Researcher: The target is a polyketide cyclase/dehydrase from Actinomycetes: MTDIEIQHTFPASADTVWSWIGRTGDIASWIPAITTSRVDEDNVRHVVFADGEPARERITAFADDARTYTYTYIDGPLPLKHYESTISVTESTDGGADVRWAASFGAESAEVEAELATAISGIYSDALAELENQIGAA

The starting antibody Fv, its heavy (HC) and light (LC) chains each numbered sequentially, is: VH: QVQLVQSGAEVKKPGSSVKVSCKASGGSINKYALSWVRQAPGQGLEWMGGILVRYDYTNYAQKFQGRVTITADESTSTAYMELSSLRSEDTAVYYCARSKSYLLFSYKFDIWGQGTMVTVSS VL: DIQMTQSPSTLSASVGDRVTITCRASQSIDDYLAWYQQKPGKAPKLLIYKASRLHSGVPSRFSGSGSGTEFTLTISSLQPDDFATYYCQQGLSAPSTFGGGTKVEIK

Predicted complex (target, then binder):
Amino acid sequence: MTDIEIQHTFPASADTVWSWIGRTGDIASWIPAITTSRVDEDNVRHVVFADGEPARERITAFADDARTYTYTYIDGPLPLKHYESTISVTESTDGGADVRWAASFGAESAEVEAELATAISGIYSDALAELENQIGAA
Amino acid sequence: QVQLVQSGAEVKKPGSSVKVSCKASGGSINKYALSWVRQAPGQGLEWMGGILVRYDYTNYAQKFQGRVTITADESTSTAYMELSSLRSEDTAVYYCARSKSYLLFSYKFDIWGQGTMVTVSS
Amino acid sequence: DIQMTQSPSTLSASVGDRVTITCRASQSIDDYLAWYQQKPGKAPKLLIYKASRLHSGVPSRFSGSGSGTEFTLTISSLQPDDFATYYCQQGLSAPSTFGGGTKVEIK
């Protein structure tokens, strides 16, 4: 089992940042690794990665007023076992927002876990950097 | 529409190094894993290593660890593979291959370069 | 490293034949398996990925099946363009490894 955590501080307010992140079906708009996304009526998130590969996730917890949600990996191109991820937005002391994006997962071997940790951390970091750029351009 | 174009054939002496380039035309390499695969004459395919260009993350097959270096220049959409301490057993066609994956162990290589013949002889 | 074993190494067949090629992994790779076709002097071409998914532009006479350790590539009715060498590849763990190849020749 491997744990990863990415943090990013936004100059924008927590409500502004959450207005993007909390739209769980619209993540393709700000996550570069994802080209399409939607959430169905069973809380299953259907995504297509940039390589055309589909994946399914399950939104297992959503708390709008706490600005957080948790999701798991059902299936897709990543050789993940027991993936669970939580993204949350809190107010920073200077009027901006702090985002924490943390996941726990396993794989067939420690080497595969390490490769996945690098790739997923990169996806998270790139997504939060892109989100900041998009908020600034709006 | 995207093509991978490799540098030309090379003849090398044992003990020297070779550096093969792989340029993406009609697109960028920064959203994909790029791998190097070689094939000795009459033999099968052998994965050497790869790079996640966007994250500057490399992984090498143990057999080549210490002799191979894979790099990329995102601004020119070009990757490089350098193999040092060449021996006659390194005579092969060297391919670069792209996957639309953020993972180095992606098996879906949908675009291949034309190959670069490297001949190692005394 | 995960070893990939292909059989047969060489196969003689006629146009119109049904051809089956087998690939076995030394340990489970779930369905992280691809098939490639290669003709002499050319780079490999992707046929099948995720064990059974047909790559864009590949003729429907090609199909793949299997999971875990045993996989097959089937050509339902062999065409003249299909005389080539075929390779399987596991993509579950590094190093990514290929089978030894199966050469399909004219009978």

Modeller: All structures and binding outcomes here are predictions from modelled complexes, not measurements.

Researcher: Briefly, what does HC Y55N + HC N59K + LC L92W do to binding?

Modeller: It is predicted to impair it severely. Originally, HC Tyr55 lies against target Gly122 and hydrogen-bonds to Asp126, HC Asn59 hydrogen-bonds to Glu115, and LC Leu92 rests on Pro79 and Glu108. The mutant has no reliable pose, so I can't single out a swap.

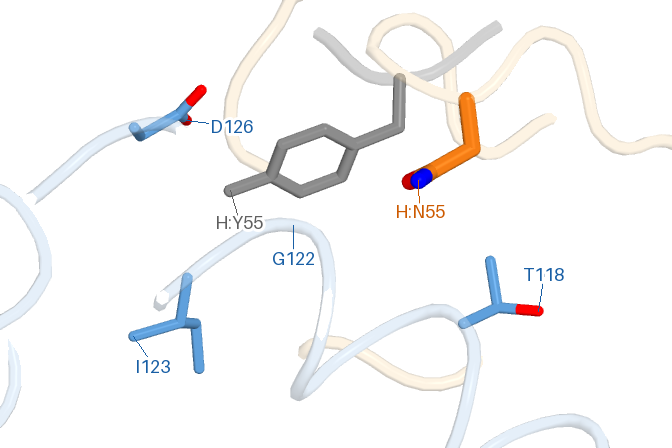
HC Y55N near target Gly122 and Asp126, with the old side chain gray, the new one orange and target residues blue. Throughout, dashed lines are the polar contacts of just the one model drawn; the description keeps to bonds found in a majority of the models.

Researcher: Is HC S101R + LC A94Y worth synthesizing for tighter binding?

Modeller: Likely yes: predicted binding improves, making this the working design. HC Ser101 only grazes target Asp51, whereas arginine forms a salt bridge with Asp126. LC Tyr94 reaches much further than alanine, packing against the target's helical Glu111, Val112 and Glu115 and hydrogen-bonding to Glu115. Either swap could outweigh HC Leu103 losing target Ala119.

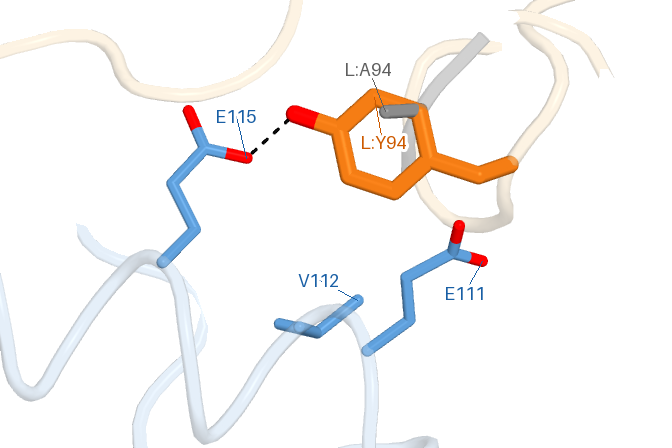
LC A94Y beside target Glu111, Val112 and Glu115.

Researcher: Would it bind better or worse after HC Y55Q?

Modeller: Worse, by prediction. HC Tyr55 covers target Thr118 and Gly122, hydrogen-bonding to the Gly122 backbone and to Asp126. Glutamine keeps only Thr118. A long, flat ring probably suits the helix surface that glycine leaves open.

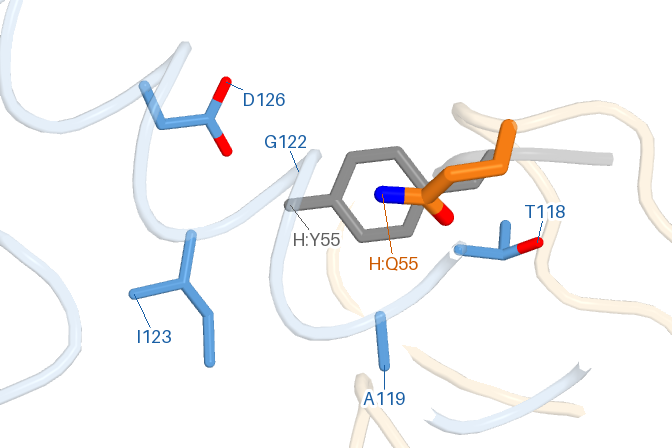
HC Y55Q with target Thr118, Gly122 and Asp126.

Researcher: True or false: HC Y57E would favor binding over the working design.

Modeller: False; it is expected to disfavor it strongly, and no dependable pose emerges. HC Tyr57 rests on target Glu115 and Thr118. Glutamate presumably sacrifices that packing while bringing negative charge to an acidic helix.

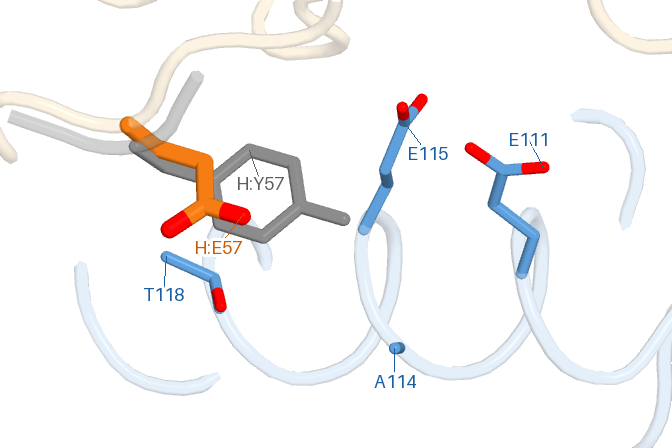
HC Y57E near target Glu111, Glu115 and Thr118.

Researcher: How does HC Y57L + LC L92Y affect binding?

Modeller: It weakens predicted binding. HC Leu57 keeps target Glu115 but loses Thr118. LC Leu92 contacts just Glu108, while tyrosine adds Pro79 and a hydrogen bond to Lys81. Other contacts appear too, including HC Phe105 on target Leu116, so the contacts don't readily explain the decline.

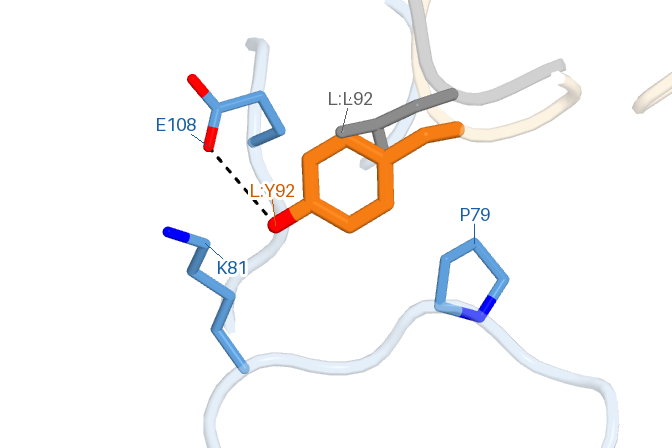
LC L92Y with target Pro79, Lys81 and Glu108.

Researcher: Is HC R54F worth making?

Modeller: No, it probably binds far worse, and its placement is uncertain. HC Arg54 forms a salt bridge with target Asp126, which phenylalanine cannot do. I infer that positive charge matters here.

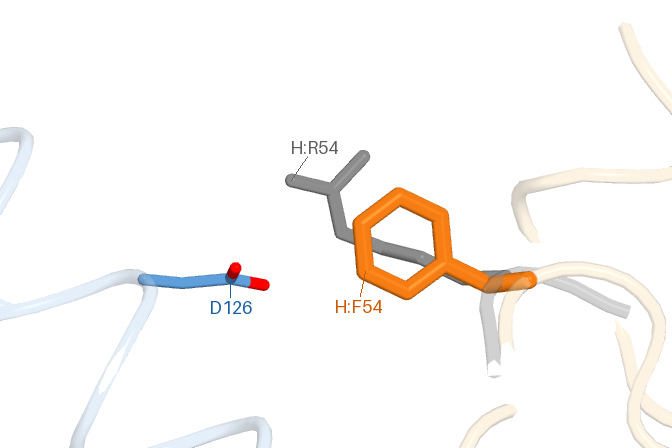
HC R54F beside target Asp126.

Researcher: Better or worse with HC R54Q + LC Y49W + LC Y94R?

Modeller: Much worse in the model, with no trustworthy pose. Glutamine removes the charge that pairs with target Asp126. The other swaps replace framework LC Tyr49, which rests on target Glu53, and LC Tyr94, which lies along the helix. The charge loss fits the previous result, though any of these could contribute.

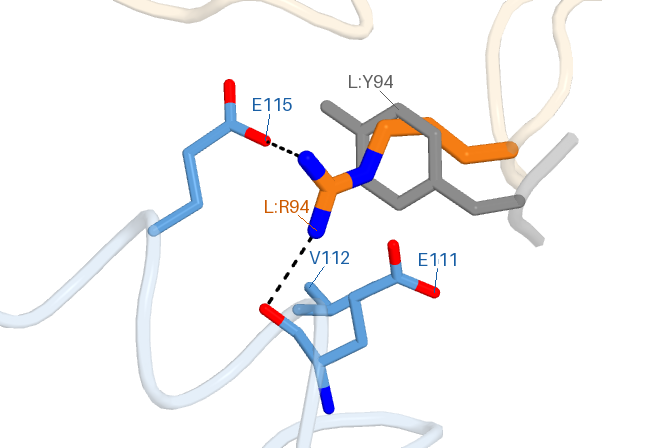
LC Y94R near target Glu111, Val112 and Glu115.

Researcher: True or false: HC R101N + LC Y94A would favor binding.

Modeller: False; computed binding falls. HC Asn101 loses the salt bridge to target Asp126 and merely brushes Asp51. LC Ala94 hardly reaches target Glu111 and Glu115. This largely undoes the earlier gain, again without separating the positions.

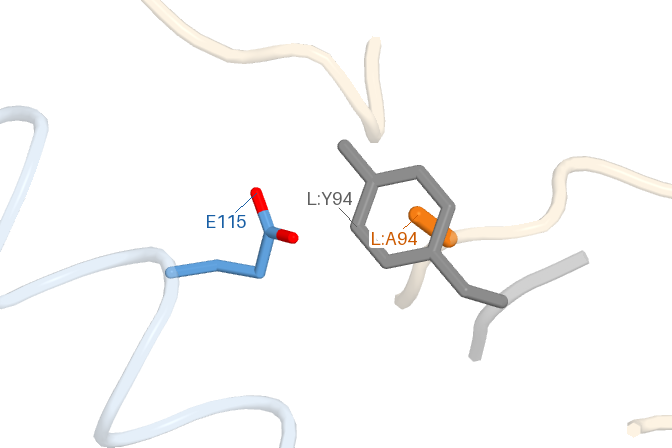
LC Y94A near target Glu115, with the old binder laid onto the new pose.

Researcher: In short, LC D30E + LC Y32P + LC L92I and binding?

Modeller: Impaired, the model suggests. Neither acid at LC 30 holds a steady contact. LC Tyr32 packs against target Pro79, which proline fails to do, and isoleucine at LC 92 only skims Glu108. Lost packing on these target loops is a plausible cause.

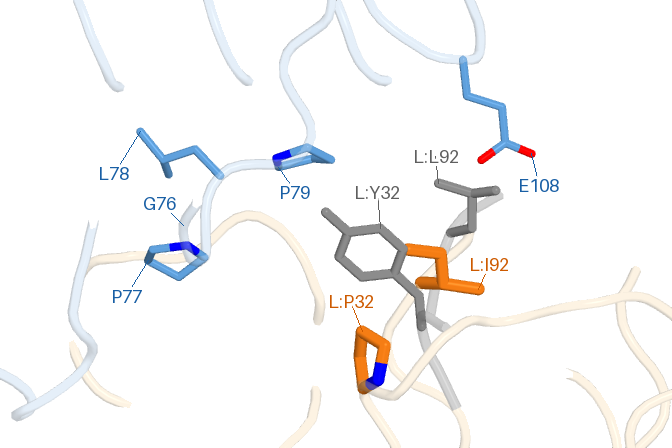
LC L92I + LC Y32P with target Pro77, Leu78, Pro79 and Glu108.

Researcher: Would HC N59K + LC L92H be worth synthesizing?

Modeller: No, expect far weaker binding. In the working design, HC Asn59 just brushes target Glu111 and LC Leu92 rests on Glu108. The mutant has no convincing pose, and such modest contacts don't explain why. Evidently, placing lysine near acidic residues guarantees nothing.

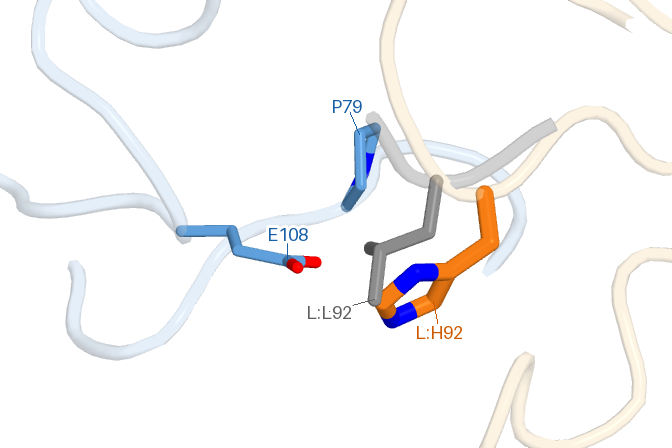
LC L92H near target Pro79 and Glu108.

Researcher: Does HC L104D + LC Y94A bind better or worse?

Modeller: Far worse, it is predicted, with no settled pose. HC Leu104 and LC Tyr94 both pack against target Glu115. Aspartate would bring like charge to that spot, while alanine removes the ring and its hydrogen bond. Both could hurt.

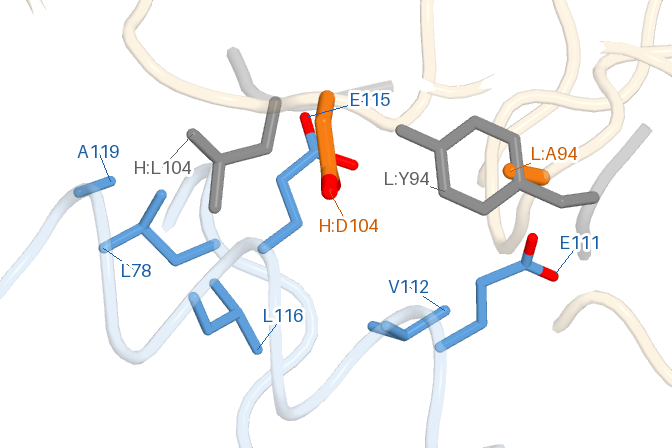
LC Y94A + HC L104D near target Val112, Glu115 and Leu116, with the mutant laid onto the earlier design's pose.

Researcher: True or false: HC Y57F + HC Y102M + HC F105I would favor binding.

Modeller: True, by a large predicted margin, and it becomes the working design. HC Phe57 keeps target Glu115 but loses Thr118. HC Met102 keeps Ile123, though in this pose it lacks tyrosine's contact with Phe49. HC 105 trades packing on target Pro79 and Val112 for a backbone hydrogen bond to Glu115.

Meanwhile, HC Arg101 gains a salt bridge to target Glu53 and a hydrogen bond to the Pro77 backbone, and HC Asn59 bonds to Glu111. HC Lys100 and Leu104 lose some packing. Perhaps the slimmer side chains let CDR-H3 settle differently, but no swap can take sole credit.

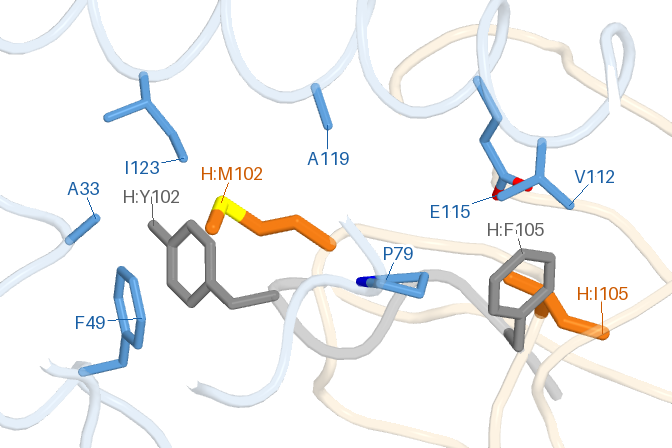
HC Y102M + HC F105I with target Phe49, Pro79, Glu115 and Ile123.

Researcher: Briefly, LC S93D?

Modeller: It improves predicted binding and joins the working design. LC Ser93 has no lasting contact, whereas aspartate packs against target Glu108 and hydrogen-bonds to Ser109. That bond may outweigh both the nearby like charge of Glu111 and LC Leu92 losing target Pro79.

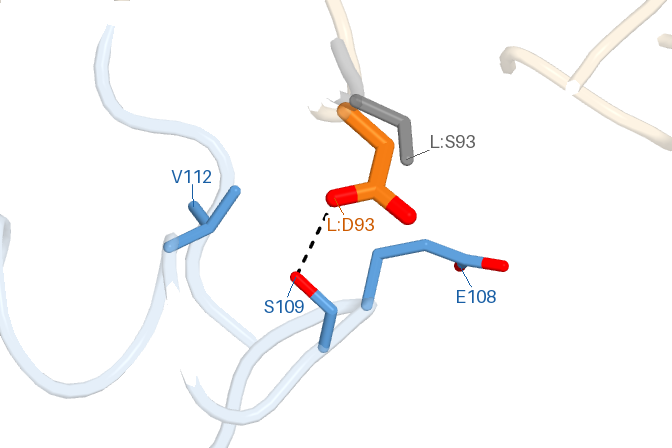
LC S93D with target Glu108, Ser109 and Val112.

Researcher: Is HC R54K + LC R53E worth making for tighter binding?

Modeller: Probably not; modelled binding looks about unchanged, so the working design stays. HC Lys54 preserves the salt bridge to target Asp126. LC Glu53 gives up arginine's bridge to target Glu53 and its packing on Pro54. Those contacts seem dispensable, unless the swaps offset each other.

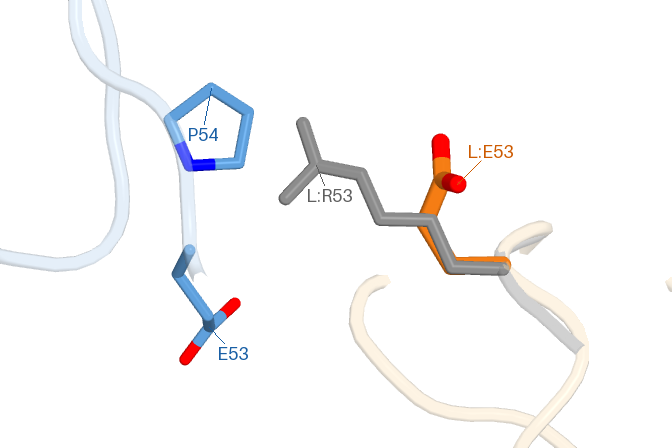
LC R53E near target Glu53 and Pro54.

Researcher: Better or worse after HC M102R?

Modeller: Much worse, by prediction, and no credible pose remains. In the working design, HC Met102 nestles against target Phe49, Leu78 and Ile123. Arginine would probably force a charge into this hydrophobic patch, which accommodates methionine or tyrosine.

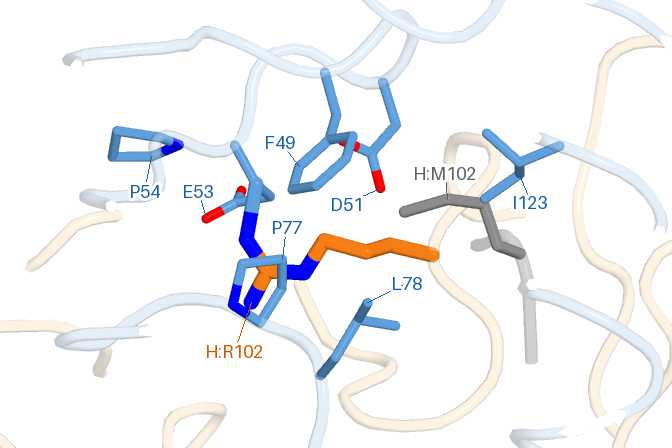
HC M102R with target Phe49, Leu78 and Ile123.

Researcher: Which design is best overall?

Modeller: The one carrying HC Y57F + HC S101R + HC Y102M + HC F105I + LC S93D + LC A94Y. It has a confident modelled interface and is predicted to bind far better than the start: VH: QVQLVQSGAEVKKPGSSVKVSCKASGGSINKYALSWVRQAPGQGLEWMGGILVRYDFTNYAQKFQGRVTITADESTSTAYMELSSLRSEDTAVYYCARSKRMLLISYKFDIWGQGTMVTVSS VL: DIQMTQSPSTLSASVGDRVTITCRASQSIDDYLAWYQQKPGKAPKLLIYKASRLHSGVPSRFSGSGSGTEFTLTISSLQPDDFATYYCQQGLDYPSTFGGGTKVEIK

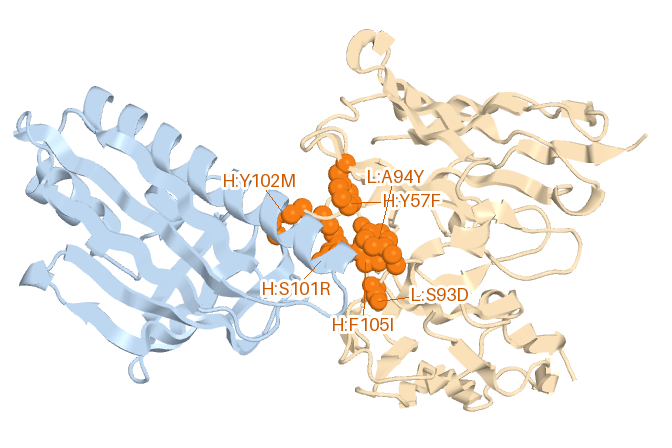
The whole final complex, target pale blue and binder pale orange, with side chains that differ from the start as orange spheres.

Researcher: What does this target want from a binder?

Modeller: The predictions favor positive charge at particular acidic sites and uncharged packing between them. Keep arginine or lysine at HC 54 for target Asp126, and arginine at HC 101 for Glu53. Give the target's Phe49, Leu78 and Ile123 patch a hydrophobic partner such as HC Met102.

Along the target helix from Glu111 to Thr118, they favor the rings of HC Tyr55, HC Phe57 and LC Tyr94, with the backbone of HC Leu104 and Ile105 bonding to Glu115. LC Tyr32 covers the target loop from Gly76 to Pro79, and LC Asp93 bonds to Ser109. Several of these preferences rest only on combined swaps.

Avoid removing the charge at HC 54, putting arginine at HC 102, or replacing HC Tyr55 with a smaller amide. Mutants with acids at HC 57 or 104, facing target Glu115, are also disfavored, although LC Asp93 suggests an acid can help where it finds a hydrogen-bond partner.